# Sequence changes in an antibody Fv against a DUF1659 protein

The target was a DUF1659 domain-containing protein from Bacillota: MAVSTEIVRSQLQLVLENGQDEKGNTIFRTKSFNNIKITASEDQLYRVATAMAPLQQHLLYAVERNDNSILIDL

The starting Fv, with its heavy (HC) and light (LC) chains each numbered sequentially: VH: EVQLVESGAEVKKPGASVKVSCKASGYTFTDSPMTWVRQAPGQGLEWMGWINPEDGKTNYAQRLQGRVTMTTDTSTSTAYMELRSLRSDDTAVYYCARDHVDLTVSVSLSLDPWGQGTLVTVSS VL: DIQMTQSPSSLSASVGDRVTITCRASQSVYTIFNWYQQKPGKAPKLLISAASYLQSGVPSRFSGSGSGTDFTLTISSLQPDDFATYYCQQMMYSPWTFGQGTKLEIK

Folding the sequences together gives this model.
Amino acid sequence: MAVSTEIVRSQLQLVLENGQDEKGNTIFRTKSFNNIKITASEDQLYRVATAMAPLQQHLLYAVERNDNSILIDL
Amino acid sequence: EVQLVESGAEVKKPGASVKVSCKASGYTFTDSPMTWVRQAPGQGLEWMGWINPEDGKTNYAQRLQGRVTMTTDTSTSTAYMELRSLRSDDTAVYYCARDHVDLTVSVSLSLDPWGQGTLVTVSS
Amino acid sequence: DIQMTQSPSSLSASVGDRVTITCRASQSVYTIFNWYQQKPGKAPKLLISAASYLQSGVPSRFSGSGSGTDFTLTISSLQPDDFATYYCQQMMYSPWTFGQGTKLEIK
Repeated sequence: MAVSTEIVRSQLQLVLENGQDEKGNTIFRTKSFNNIKITASEDQLYRVATAMAPLQQHLLYAVERNDNSILIDL
Repeated sequence: EVQLVESGAEVKKPGASVKVSCKASGYTFTDSPMTWVRQAPGQGLEWMGWINPEDGKTNYAQRLQGRVTMTTDTSTSTAYMELRSLRSDDTAVYYCARDHVDLTVSVSLSLDPWGQGTLVTVSS
Repeated sequence: DIQMTQSPSSLSASVGDRVTITCRASQSVYTIFNWYQQKPGKAPKLLISAASYLQSGVPSRFSGSGSGTDFTLTISSLQPDDFATYYCQQMMYSPWTFGQGTKLEIK
């Protein structure tokens, strides 16, 4: 019997440009969507993120997916 | 239950303005943009624009730019669409609809629900 | 702007018929694509989101397929409640555009 992993939660984050600081470094902010469909493909998530990005005031810099997994002894 | 309830029918003369309200309930009003769509009698659906109540950002259809203003009042969960300098071809049913993102059971962006529609008649 | 072209513009059919309505986008909208049903005097009602995801309460005789530019709505066996106008819509690129509609009438 072997230990396996299972994704149990997924989160999508939109990383948005939010201006510059006094030194000219880009400031970022995130918009998070919790408990997203675990089986969603990266292509589907990216396309929805880019479709809804213009609704945000700031430019979309990156799309991130965060997954939490548990370890199970089978 | 998510509901959008619009203001009552209006009759206007050319050159006047109209302001249609859309009261939202059953969800956090600032979480979702609101889209306005109109439908002239016997015609298809025409996108007018959207407003994001989170920050007040708007985007208007190019042919309406300069005549339309969309606003919200977050204290009453109400969106407004004002159309100025009315013409006879502005006669239509005006709908509000919530921009709905679902990432939990699907991966989708859609308009759901819709208000019941507001008939605006512009007659000389 | 993305043009959404539905075929046919109108259709006469009988109860029990299989009906197919198509929608073509002028460029890829991936699966950010919806179908709406509208009955006379009523607001449009979302039937299908993400090209193929049936909304709650929509009968299983409705189905949607496609991605990219070519999309299909199918009603496997028409019922009296299905006579309406159907609209496709893309929400990938602003402005969010609708097809011209397909009016489904009783033969």

All structures and binding effects described here were computed rather than measured.

Variant 1. The read on HC D99N with LC Y30Q was a probable loss in predicted affinity. HC 99 only grazed target L55 as either residue. LC Q30 still lay against target R47, but without the aromatic face that tyrosine can offer an arginine, which may explain the loss. LC M92 also came away from target A51. The starting sequence remained the working design.

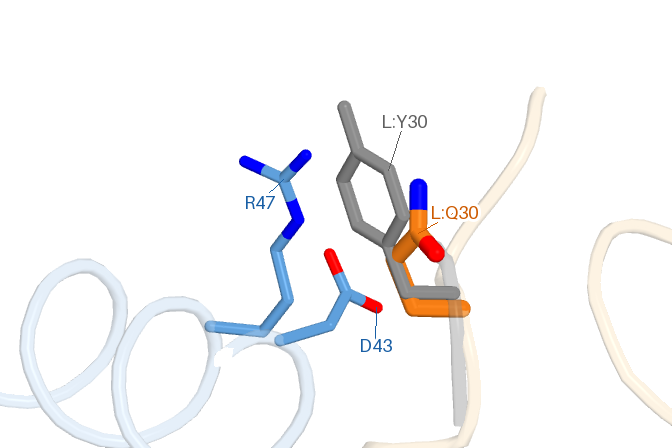
LC Y30Q beside target D43 and R47, with the old side chain in gray, the new one in orange and target residues in blue. These views use one predicted model apiece and draw its polar contacts as dashes; the description keeps to bonds found in a majority of the models.

Variant 2. The predicted effect of HC V101L/T104Q on binding was neutral. The longer HC L101 kept target M52 and reached F33, while HC 104 stayed at the fringe of the target's N35 to K37 loop. HC L103 picked up target L12, and HC V105 gained a backbone hydrogen bond to target K37. These extra contacts brought no evident benefit, and neither change was kept.

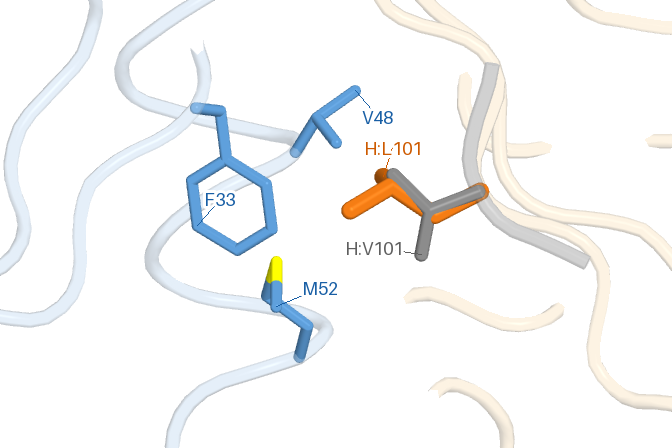
HC V101L with target F33, V48 and M52.

Variant 3. For HC D55H/L103F, predicted binding improved. HC D55 had only brushed target Q57, whereas histidine rested against Q56 and Q57 and hydrogen-bonded to the backbone of target L55 and Q57. HC F103 retained leucine's contacts with target F33 and I36 and its main-chain bond to K37, and the larger ring also reached the hydrophobic L12, L45, V48 and M52. Either change could account for the gain, and both entered the working design.

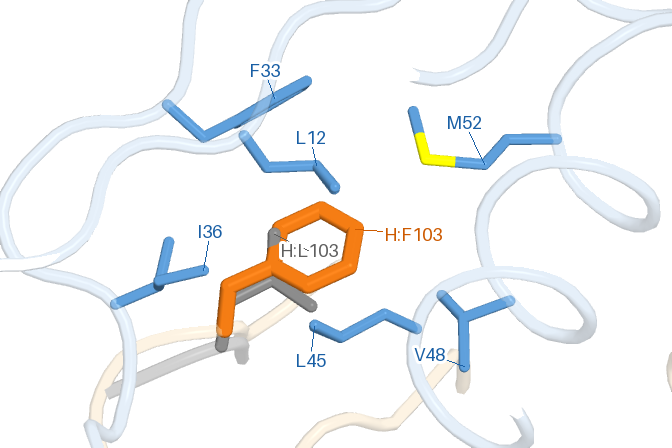
HC L103F among target L12, F33, I36, L45, V48 and M52.

Variant 4. HC H55P/L109H with LC Y30K lowered predicted affinity sharply. HC P55 still touched target Q57 but lacked histidine's hydrogen bonds, and the more polar HC H109 scarcely reached target A51, where leucine had packed. LC K30 put a positive charge beside target R47. HC W50 also lost target P54, and HC E54 lost its salt bridge to target K31. Several penalties probably added up, and the variant was dropped.

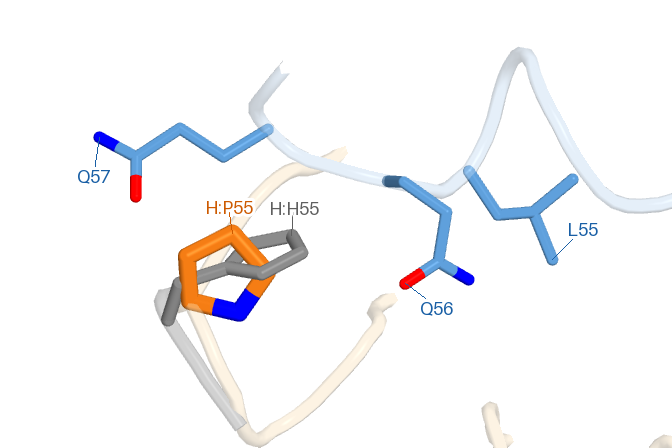
HC H55P next to target L55, Q56 and Q57.

Variant 5. The read on HC T104K/L109I was a likely gain in computed affinity. HC 109 shifted its packing from target A51 to M52, while HC 104 still only skimmed target N34 to K37. Isoleucine may have suited the helix surface better, but HC K57 lost its bonds to the backbone of target P54 and Q56, so the contacts did not clearly explain the gain. Both changes were carried forward.

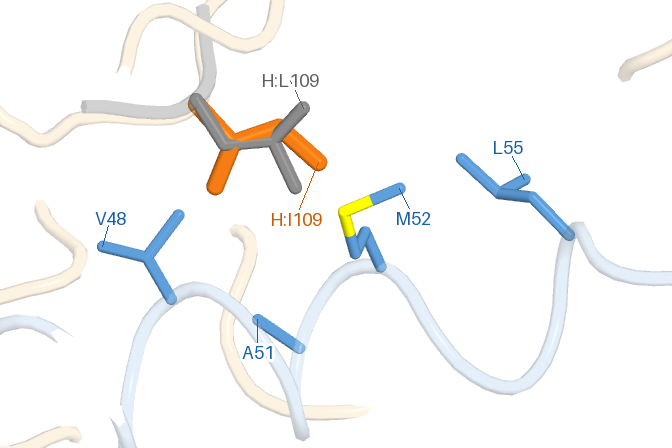
HC L109I with target V48, A51, M52 and L55.

Variant 6. The modelled effect of LC I32Q/M92R on binding was strongly negative. LC I32 had rested on target R47 and V48, and LC M92 on target T50 and A51. The variant could not be placed reliably, so its contacts were unknown. A bulky positive side chain near target R47 was one plausible cause. The working design stood.

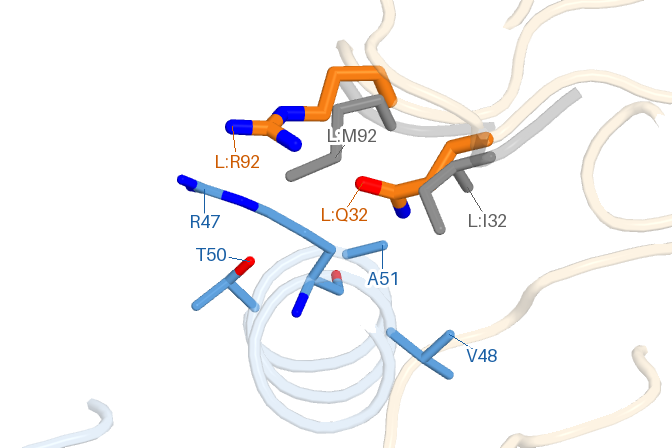
LC I32Q/M92R laid onto the working design's pose, with target R47, V48, T50 and A51.

Variant 7. With HC S106V/S108L, predicted binding worsened greatly. HC 106 lost its faint contact with target Q44, HC 108 stayed marginal to target V48, and the intervening HC V107 came off target K37. Such small contact differences explained little, though the serines may have supported a loop shape that larger hydrophobic residues disturbed. Both serines were retained.

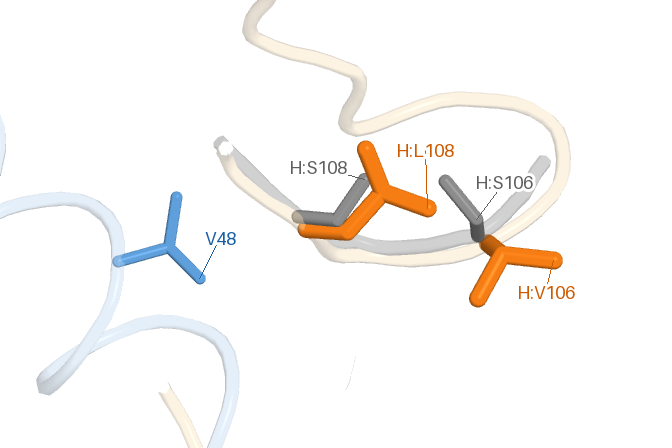
HC S106V/S108L near target V48.

Variant 8. HC K104E/V105T/S106V reduced the expected affinity. The charge reversal left HC 104 as peripheral as before. HC 105 lost its backbone hydrogen bond to target K37, HC V107 lost its packing there, and HC 106 drifted from target Q44. HC K57 regained its bonds to target P54 and Q56, apparently without compensating. HC S106V, shared with variant 7, was a suspect, and none of the changes was kept.

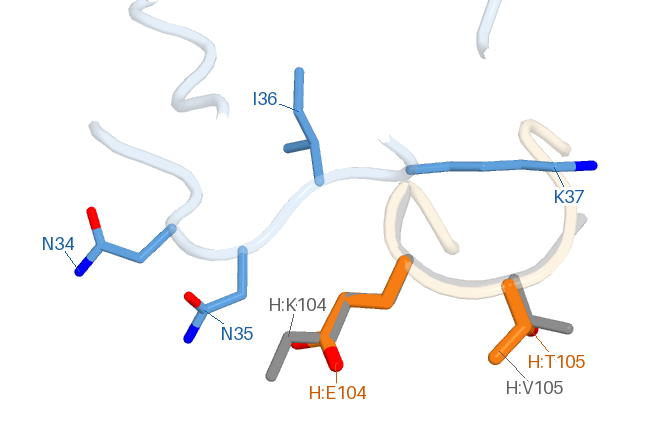
HC K104E/V105T along target N34, N35, I36 and K37.

Variant 9. The prediction for HC P33D/S106N with LC Y30S was a large loss in affinity. HC P33 had sat against target L55, HC S106 near target Q44, and LC Y30 against target R47. No trustworthy binding arrangement emerged for the variant. Placing a carboxylate beside a leucine and removing the tyrosine ring could both have been costly. The working design was unchanged.

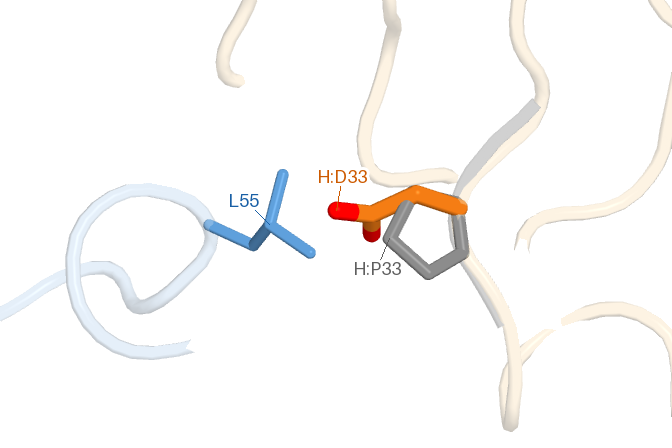
HC P33D superimposed on the working design's pose, beside target L55.

Variant 10. The computed effect of HC K57Y with LC W96M was negative. HC Y57 lay against target Q57 as lysine had, but LC M96 did not maintain tryptophan's contact with target L55. HC H55 also lost both hydrogen bonds and its packing against target Q56. Loosening around this stretch probably outweighed a new contact between HC I109 and target A51, and the variant was set aside.

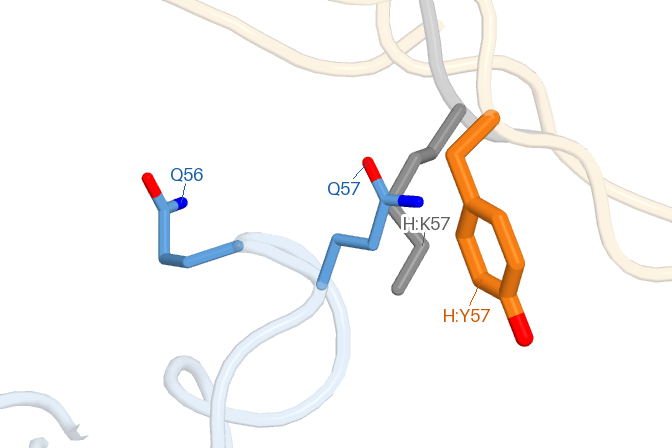
HC K57Y with target Q56 and Q57.

Variant 11. For HC P33L/F103I, predicted binding became much worse. HC P33 had met target L55, and HC F103 had spanned the hydrophobic patch around target F33 and I36. Without a dependable model of the new complex, crowding at the first site and a poor fit at the second were only possibilities. Neither change was adopted.

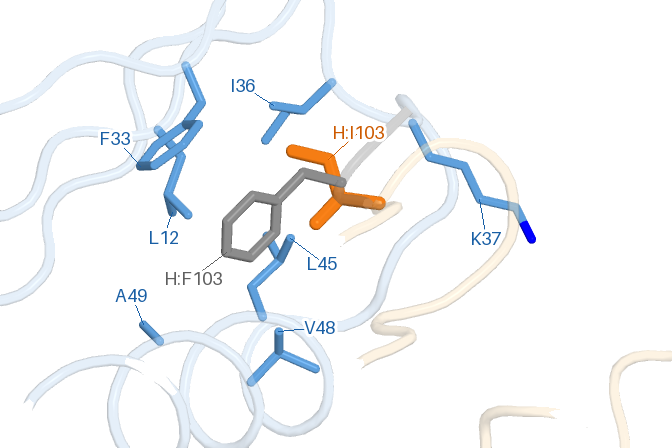
HC F103I laid onto the working design's pose, with target L12, F33, I36, K37, L45, V48 and A49.

Variant 12. HC D99V with LC I32V/M92Q raised predicted affinity. LC Q92 exchanged methionine's packing against target T50 and A51 for hydrogen bonds to T50 and the R47 backbone, a role well suited to an amide. The smaller LC V32 kept target R47 but released V48, and HC 99 remained at the edge of target L55, now uncharged. HC K57 recovered its bonds to target P54 and Q56, HC I109 moved from target M52 to V48, and HC V105 and V107 let go of target K37. The new hydrogen bonds may have helped, though no change was isolated. All three joined the working design.

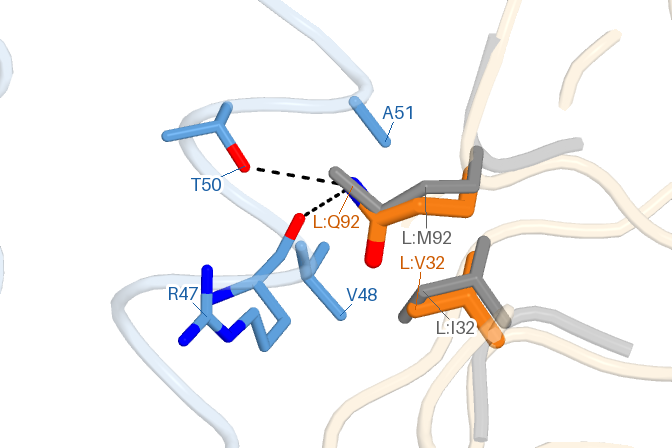
LC I32V/M92Q with target R47, V48, T50 and A51.

Variant 13. The read on HC W50N/F103L was probably no real difference in modelled affinity. HC N50 gave up tryptophan's packing against target P54 and L55, and HC L103 retreated to target F33 and I36 while keeping the main-chain bond to K37. A new bond from HC N59 to the backbone of target P54 may have partly compensated. The result cautioned against crediting variant 3 to phenylalanine alone. The working design stayed as it was.

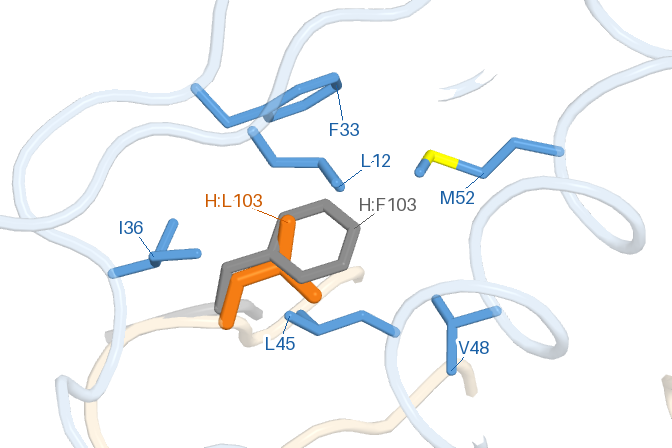
HC F103L among target L12, F33, I36, L45, V48 and M52.

Variant 14. The predicted effect of HC K104R with LC Y30R was unfavorable. HC 104 kept its charge and its light contact with target N34 to K37. LC R30 still lay against target R47 but brought like charges together, as in variant 4, making repulsion the likelier explanation. The changes were discarded.

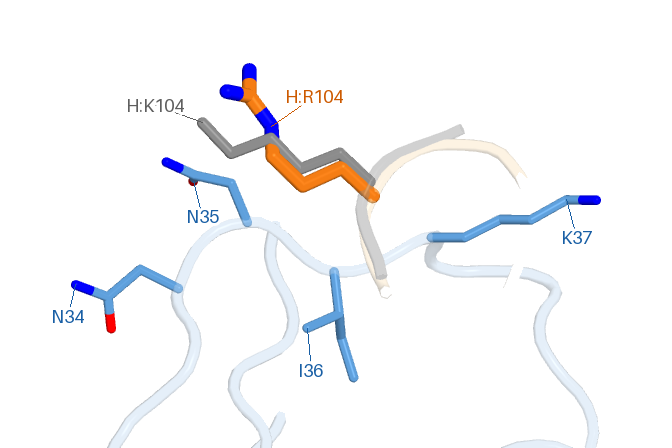
HC K104R beside target N34, N35, I36 and K37.

Variant 15. With HC V101A/F103I, computed binding fell steeply. HC A101 still touched target M52. HC I103 kept target L12, F33, I36 and the bond to K37 but lost L45, V48 and M52, and HC I109 also lost target V48. Since leucine had been tolerated at HC 103 with even less reach, isoleucine's branching near the backbone, or shrinking both residues together, may have mattered more than losing the ring. The variant was not kept.

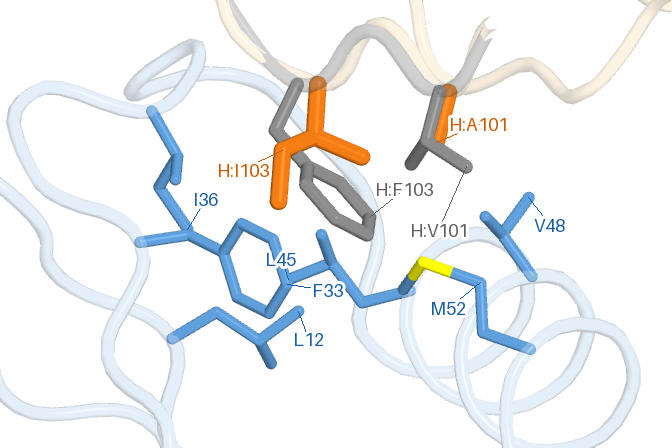
HC V101A/F103I with target L12, F33, I36, L45, V48 and M52.

Variant 16. HC P33V/K104I left predicted affinity about unchanged. Valine, compact and nonpolar like proline, preserved the contact with target L55, and HC 104 again only skirted target N34 to K37. HC H55 stopped packing against target Q56 at no evident net cost. The working design was retained.

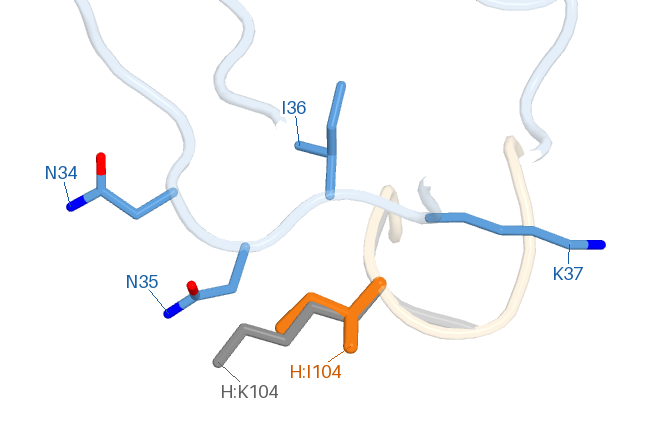
HC K104I near target N34, N35, I36 and K37.

The best design was variant 12, carrying HC D55H/D99V/L103F/T104K/L109I and LC I32V/M92Q. It was predicted to bind far better than the start, with a confidently modelled interface. Its sequence was: VH: EVQLVESGAEVKKPGASVKVSCKASGYTFTDSPMTWVRQAPGQGLEWMGWINPEHGKTNYAQRLQGRVTMTTDTSTSTAYMELRSLRSDDTAVYYCARVHVDFKVSVSISLDPWGQGTLVTVSS VL: DIQMTQSPSSLSASVGDRVTITCRASQSVYTVFNWYQQKPGKAPKLLISAASYLQSGVPSRFSGSGSGTDFTLTISSLQPDDFATYYCQQMQYSPWTFGQGTKLEIK

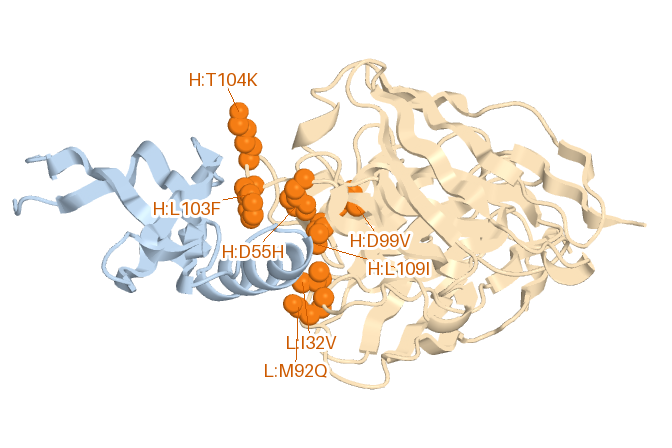
The final complex, with the target in pale blue, the binder in pale orange and side chains that differ from the start as orange spheres.

The predictions favored a hydrophobic HC CDR3 against the target's nonpolar surface. HC V101, F103, V107 and I109 covered the patch around target F33, I36, L45, V48 and M52, with the HC 103 backbone bonded to target K37. Phenylalanine reached furthest there, although leucine was tolerated in one combination. Target L55 was surrounded by a compact nonpolar residue at HC 33 and the rings of LC W96 and HC W50, the latter apparently replaceable.

Around this core, the predictions favored hydrogen-bonding side chains: HC N52, H55 and K57 toward the backbone of target P54 to Q57, and LC Q92 toward target R47 and T50. HC E54 paired with target K31, while the uncharged LC Y30 and V32 lay against target R47. They disfavored variants with positive charge near target R47, loss of the ring at LC 30 or LC 96, isoleucine at HC 103, proline at HC 55, aspartate or leucine at HC 33, or larger residues in place of HC S106 and S108. Because every change came with others, these preferences remained inferences from combinations.